# Design review: a minibinder against a Knr4/Smi1-like domain-containing protein

The binder covers a surface of the Knr4/Smi1-like domain-containing protein where a small hydrophobic patch, formed by a leucine and a tryptophan, lies among loops and helices rich in acidic residues.

Target sequence: MNNLNINNIQKHYSIVFPHEYLEFQRKTDGQAFDMIENGEVIDWEIRFSALDDQFIANNINLVDDVNPDPSRIIPFAWSVSSGNNYLLDYRKNSESPAVLVMDHEEAMVREDAESESETPEEAQQLLEENVREIADNFNAFIACLKTRPSDPVE

Starting binder, 71 residues with three helices: SKKKEELYIRLFQMILRQGRKVVDEDKYAKYRKGVLELIEKYKKKGYSEGSPEDIKRDGKELREKYKKKKQ

Predicted complex (target, then binder):
Amino acid sequence: MNNLNINNIQKHYSIVFPHEYLEFQRKTDGQAFDMIENGEVIDWEIRFSALDDQFIANNINLVDDVNPDPSRIIPFAWSVSSGNNYLLDYRKNSESPAVLVMDHEEAMVREDAESESETPEEAQQLLEENVREIADNFNAFIACLKTRPSDPVE
Amino acid sequence: SKKKEELYIRLFQMILRQGRKVVDEDKYAKYRKGVLELIEKYKKKGYSEGSPEDIKRDGKELREKYKKKKQ
């Protein structure tokens, strides 16, 4: 994990990543997780986006079209299995962003939201329906994660 | 590169799933086949010759072709 890349990402979005997010990324590099709610797995094979020179471009190419506010809502993880995106939302608290989930099957592309709406406010409401808050902060989000089981060594 | 190939796989998965919301149910099989043909087109060209913007444009054209009729 390269400090130059992290600084460039933070400068691009005008944000400061939570310390706990950077520490979690460093400690768990390359690992995948399942999300557990009430004893049940509700999402599978969640991987954190690499903090490298492709982070910004990948977000633009893969998530920007369905993101209600790409300048303040920053994708940081995704499920290989479901295609869901997980995002840091800096709109309400720039020092402690919330975590949103974007349901890939329910997400409407910006162009479609605009074509189906009579006003910009209606289009924005459709885009806001692409996401829902699942945690108040990053630590609350990772409390729901479990490392995926690895195959037993025989 | 493996990172470029992964990006393109994710792009095509995104395009396929985006059609679920707007494409006519009875035409979704045709839409899916169209996406598979796009995958083969870009595999033959090499992913370095197709930009993400080109792929998104092609996907949008497919969605519009099979889109549900409005009213």

All structures and binding changes here come from computational prediction, not measurement. Each trial alters the current lead, the best binder so far, and its substitutions carry forward only if they improve on it.

## Helix 1 and the flanking contacts

In trial 1, Arg10 to Tyr seems to hurt predicted binding. The arginine, on helix 1, rests against target Leu62 and Trp78, whereas the variant cannot be placed reliably. A rigid ring may fit this patch less well than a flexible, charged chain.

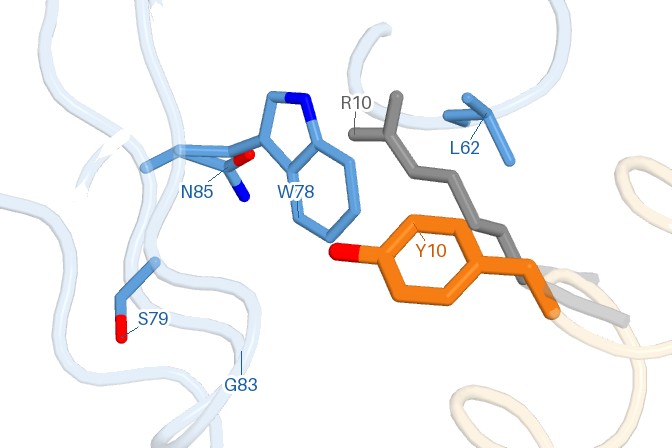
Arg10 to Tyr, overlaid on the earlier pose, with the old side chain gray, the new one orange and target residues, including Leu62 and Trp78, blue. In every panel, a dashed line is a polar contact in that particular model; the description keeps to bonds found in a majority of the models.

In trial 2, Lys21 to Arg makes predicted binding about the same. This residue, in the loop after helix 1, still packs against target Glu106 and hydrogen-bonds to its backbone. It gives up the Glu106 salt bridge and contact with target Met108, apparently at little cost.

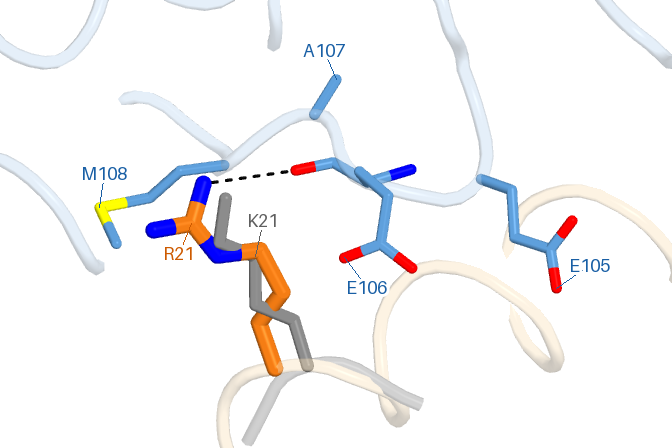
Lys21 to Arg beside target Glu106 and Met108.

The predicted outcome of trial 3, Glu64 to Gln, is a wash. This helix 3 substitution removes a negative charge near target Asp112, but the glutamine only grazes that residue.

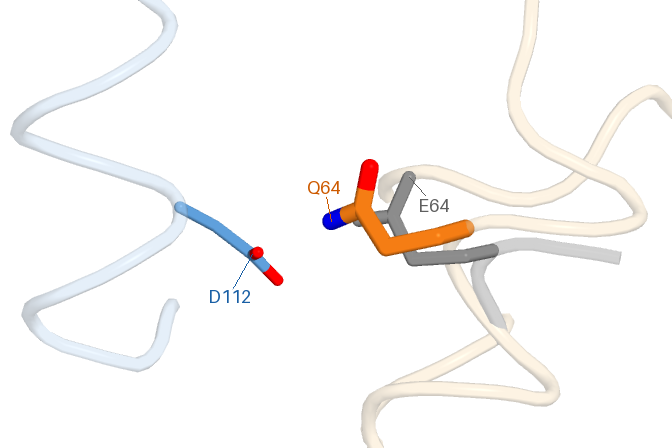
Glu64 to Gln beside target Asp112.

Trial 4 pairs Lys3 to Gln with Met14 to Gln, and the model says the interface strengthens, so both carry forward. Position 3 loses its salt bridge to target Asp52. Position 14 leaves target His104 but stays against Leu62 and adds a hydrogen bond to its backbone. That bond, which an amide can donate and methionine cannot, plausibly explains the gain, though neither substitution is tested alone.

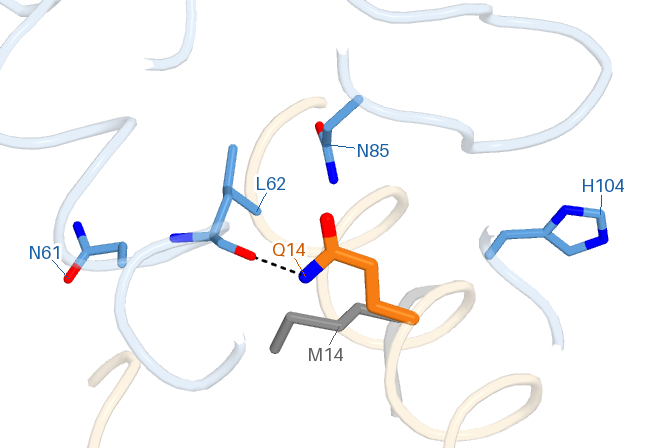
Met14 to Gln near target Leu62 and His104.

With Arg10 to Trp and Lys56 to Ala in trial 5, predicted binding worsens sharply, and no dependable pose emerges. Position 10 again receives a ring. On helix 3, alanine cannot reproduce the lysine's salt bridge to target Asp65 or its hydrogen bonds to the backbone of Ile60 and Asn61. Either change could be responsible.

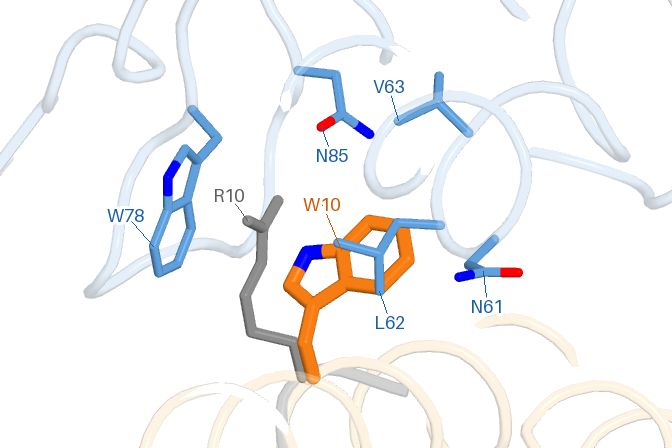
Arg10 to Trp, overlaid on the earlier pose, near target Leu62 and Trp78.

## The binder loop and its neighbors

Trial 6, combining Gln18 to Arg, Arg20 to Lys, Lys21 to Arg and Glu64 to Gln, is a predicted gain and becomes the current lead. Position 18 moves from target Val109 to Val66, and Lys20 forms salt bridges with target Glu106 as well as Glu105. Arg21 keeps the lysine's contacts, adding a salt bridge to target Glu129 and a hydrogen bond to Asn130. Gln64 hydrogen-bonds to target Asp112. The substitutions at 21 and 64 are each neutral in the starting binder, so any benefit from them probably depends on their surroundings.

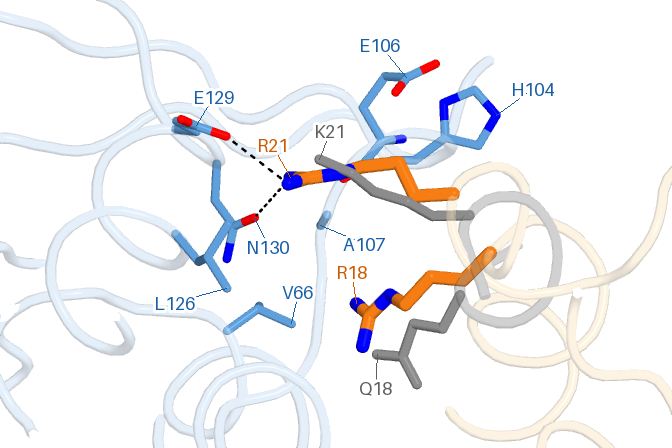
Lys21 to Arg and Gln18 to Arg among target Val66, Glu106, Glu129 and Asn130.

In trial 7, Arg21 to Glu with Lys60 to Trp appears to hurt modelled binding. Glu21 loses the arginine's contacts and sits near the like charge of target Asp112, while Trp60 abandons the salt bridge to target Glu111. Binder Arg18 and Lys56 also lose contacts. Removing positive charge from this acidic surface is a likely cause.

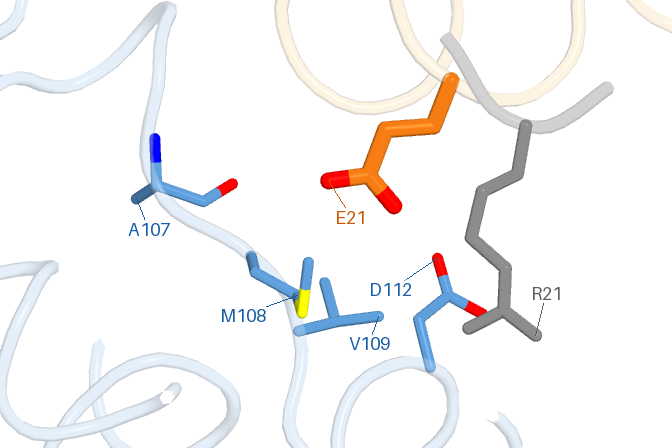
Arg21 to Glu, with the old binder overlaid on the new pose, near target Met108 and Asp112.

In trial 8, Leu11 to Ala, Gln14 to Arg, Arg17 to Gln and Val22 to Asp make predicted binding much weaker. In the current lead, Leu11 and Gln14 cover target Leu62, Arg17 bonds to the backbone of target Val80, and Val22 brushes target Met108 and Asp112. Lost packing and charge repulsion are both plausible, but the variant has no trustworthy pose to inspect.

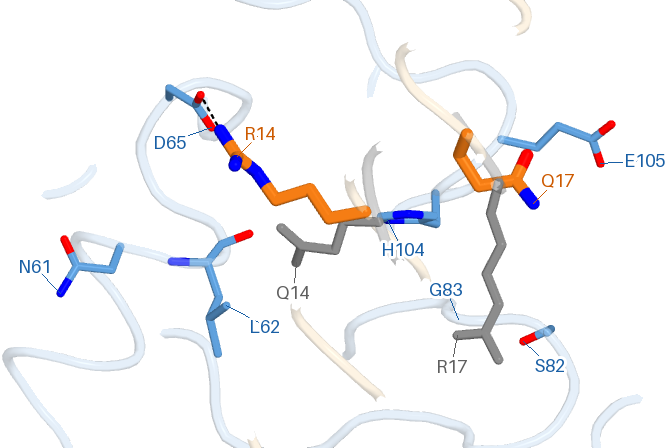
Arg17 to Gln and Gln14 to Arg near target Leu62, Ser82 and His104.

## Helices 1 and 2 at the interface margin

For Phe12 to Leu, in trial 9, the predicted outcome is a gain, and the leucine stays. Neither side chain makes lasting contact with the target, and binder Lys56 loses its packing against target Asp65. The contacts do not explain this result.

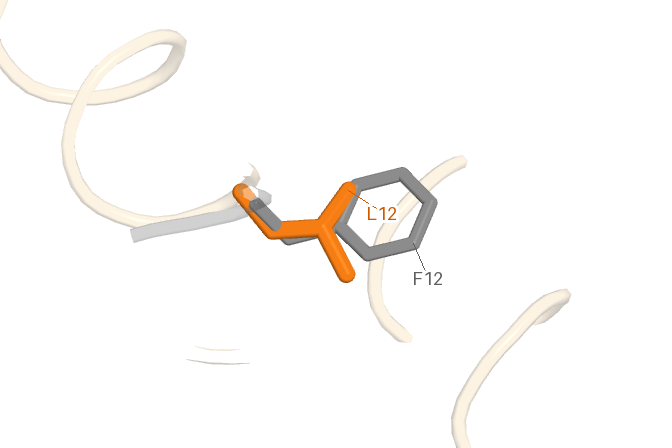
Phe12 to Leu, with no target residue close enough to draw.

Trial 10 brings Leu16 to Tyr and Tyr28 to Arg, which the model says strengthen the interface, and both join the current lead. Position 16 remains out of steady contact, while Arg28 gives helix 2 a salt bridge to target Glu105. Binder Lys20 gains a backbone-to-backbone hydrogen bond with that glutamate, and Arg21 reaches the backbone of target Leu126, although Arg17 leaves target His104. The added charge may help seat the loop, but Tyr16 could also contribute.

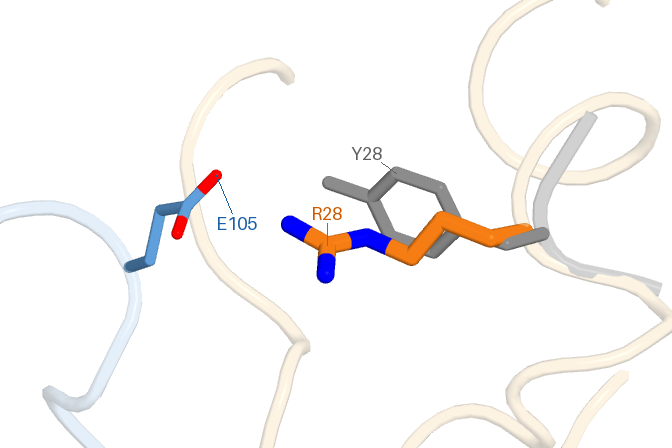
Tyr28 to Arg beside target Glu105.

## The target's serine loop and acidic loop

With Gln3 to Lys, Tyr8 to Ile, Arg18 to Gln and Lys20 to Arg in trial 11, predicted binding holds, so none is kept. Lys3 pairs with target Asp52 and Asp53, and position 18 trades target Val66 and Ala107 for a hydrogen bond and packing with His104. Arg20 retains most of the lysine's contacts, and position 8 has no steady partner. Gains and losses may cancel.

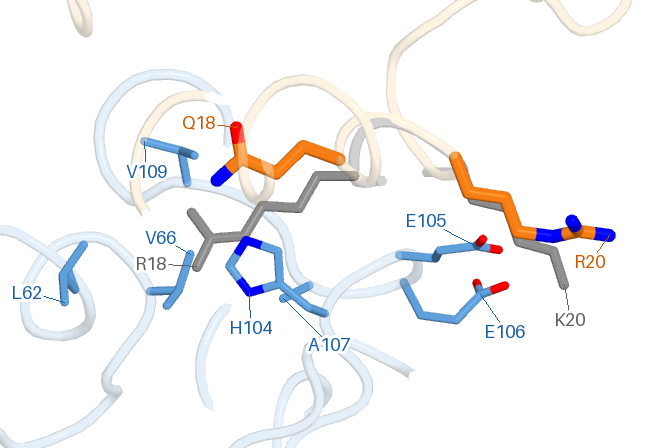
Arg18 to Gln and Lys20 to Arg near target Val66, His104, Glu105 and Glu106.

Trial 12, Arg17 to His with Lys56 to Arg, is a predicted loss. Arg17 hydrogen-bonds to the backbone of target Val80, Ser81 and Ser82, whereas the shorter histidine only leans on target His104. Arg56 keeps the bond to the backbone of target Asn61 but loses the Asp65 salt bridge, suggesting that geometry matters as well as charge.

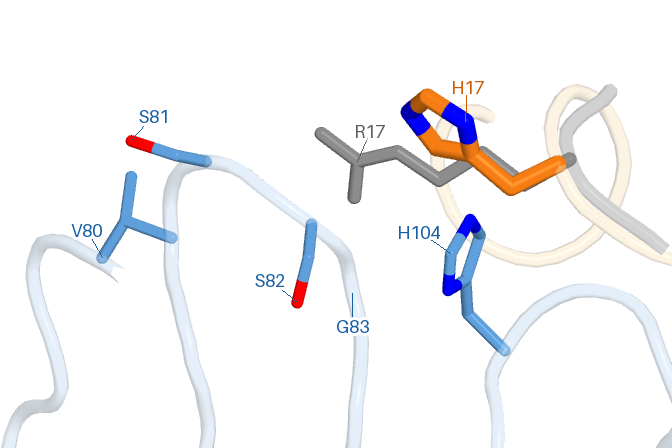
Arg17 to His near target Val80, Ser81, Ser82 and His104.

In trial 13, Lys20 to Arg with Ile55 to Val seems to hurt predicted binding. Position 20 keeps its contacts with target Glu105 and Glu106, and position 55, on helix 3, has no steady target partner either way. Binder Arg17 regains target His104, but Arg28 loses its salt bridge to target Glu105, so the cost may be indirect.

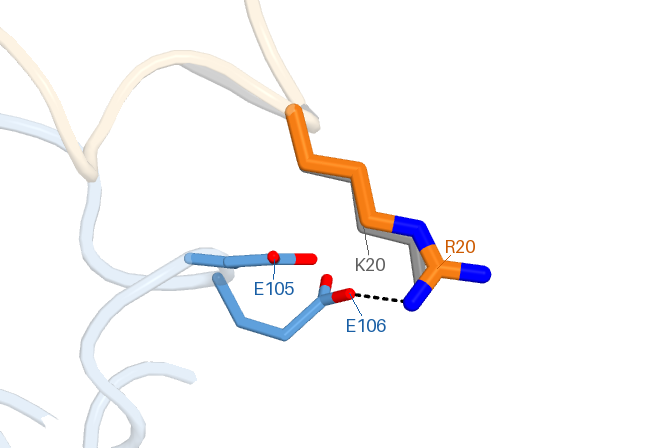
Lys20 to Arg beside target Glu105 and Glu106.

In trial 14, Arg10 to Glu and Arg21 to Ser make computed binding far weaker, leaving the binder's placement uncertain. Serine is presumably too short to span target Glu106, Glu129 and Asn130, and glutamate reverses the charge beside target Leu62 and Trp78. Their effects cannot be separated.

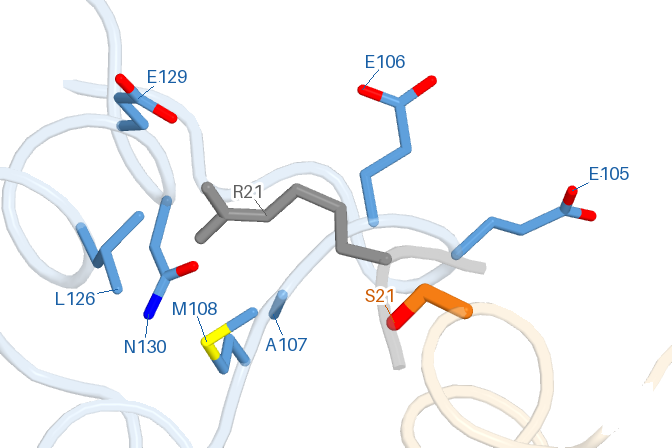
Arg21 to Ser near target Glu106, Glu129 and Asn130.

For trial 15, Val22 to Arg with Arg32 to Asn, the predicted outcome is a large loss. Position 22 exchanges packing against target Met108 and Asp112 for a hydrogen bond to the Ala107 backbone, and position 32, on helix 2, loses its salt bridge to target Glu105. Binder Arg18 and Lys20 shed contacts too, which suggests a displaced loop.

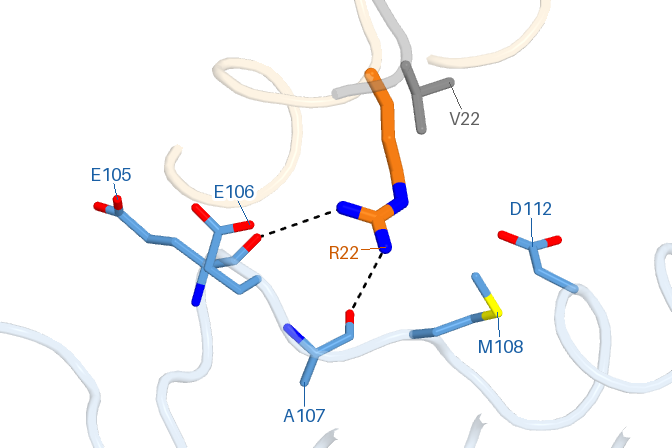
Val22 to Arg, with the old binder overlaid on the new pose, near target Ala107, Met108 and Asp112.

Trial 16 combines Gly19 to Arg and Pro52 to Thr, and the model says the interface weakens. Thr52 touches target Asn61 as the proline does. Arg19 pairs with target Glu105, but binder Arg28 and Arg32 lose that partner, and Arg17 loses its bond to target Val80. The new arginine may simply displace existing salt bridges.

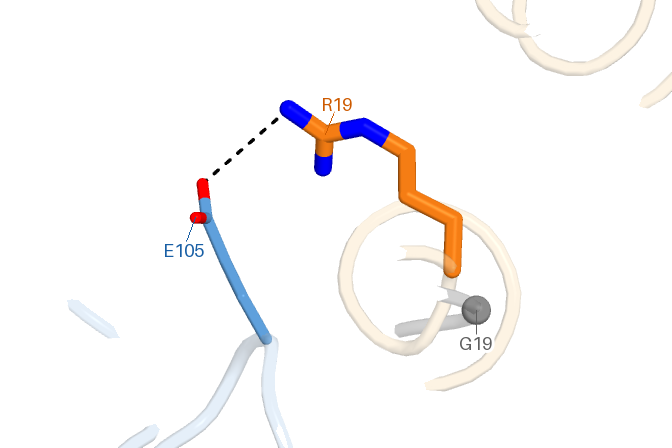
Gly19 to Arg beside target Glu105.

With Gln14 to Met and Arg21 to Tyr in trial 17, predicted binding worsens greatly. Met14 picks up target His104 but loses the hydrogen bond to the Leu62 backbone. Of the arginine's whole network, Tyr21 retains only packing against target Glu106. Binder Arg17, Arg18 and Lys20 also lose contacts, consistent with loosening along this stretch.

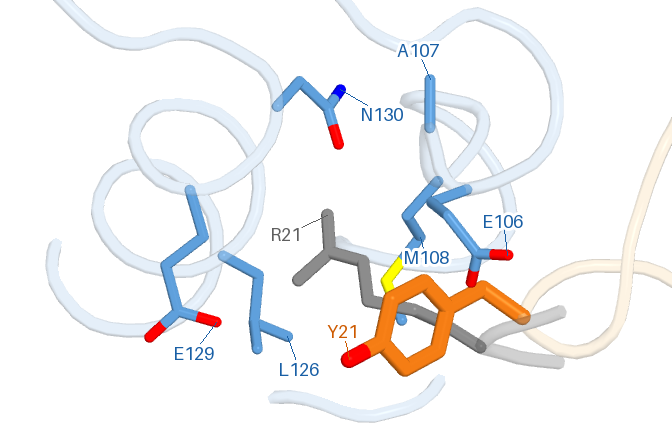
Arg21 to Tyr near target Glu106, Met108 and Glu129.

## The whole interface

The best design is the one from trial 10, predicted to bind far better than the start. It carries Lys3 to Gln, Phe12 to Leu, Met14 to Gln, Leu16 to Tyr, Gln18 to Arg, Arg20 to Lys, Lys21 to Arg, Tyr28 to Arg and Glu64 to Gln.

Final sequence: SKQKEELYIRLLQQIYRRGKRVVDEDKRAKYRKGVLELIEKYKKKGYSEGSPEDIKRDGKELRQKYKKKKQ

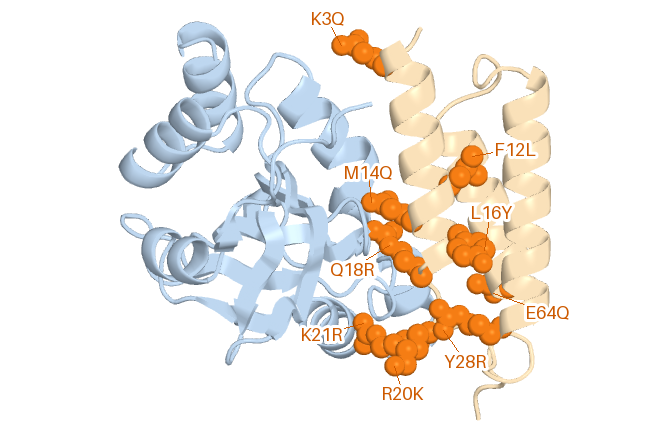
The final complex, with the target pale blue, the binder pale orange and side chains that differ from the start as orange spheres.

The predictions favor a binder that covers target Leu62 and Trp78 with aliphatic surface, here from Leu7, Leu11 and the long chain of Arg10. Around that patch they favor side chains that donate hydrogen bonds to the target backbone: glutamine at 14, arginine at 17 and 21, and lysine at 56. Most of these preferences are inferred from grouped substitutions. Leucine at 12 is favored on its own, despite having no steady target contact.

The favored design also meets the target's acids with well-placed positive charges. Binder Arg28 and Arg32 face target Glu105, while binder Lys20 and Arg21 pair with target Glu106 and Glu129. Farther along, binder Lys56, Lys60, Arg63 and Lys67 meet target Asp65, Glu111, Asp112 and Glu116, respectively.

The predictions disfavor variants with aromatic or acidic residues at binder positions 10 or 21, or shorter side chains at 17. Nor do they reward positive charge everywhere: variants with arginine at 19 or 22 fare worse, so glycine and valine remain the favored choices there.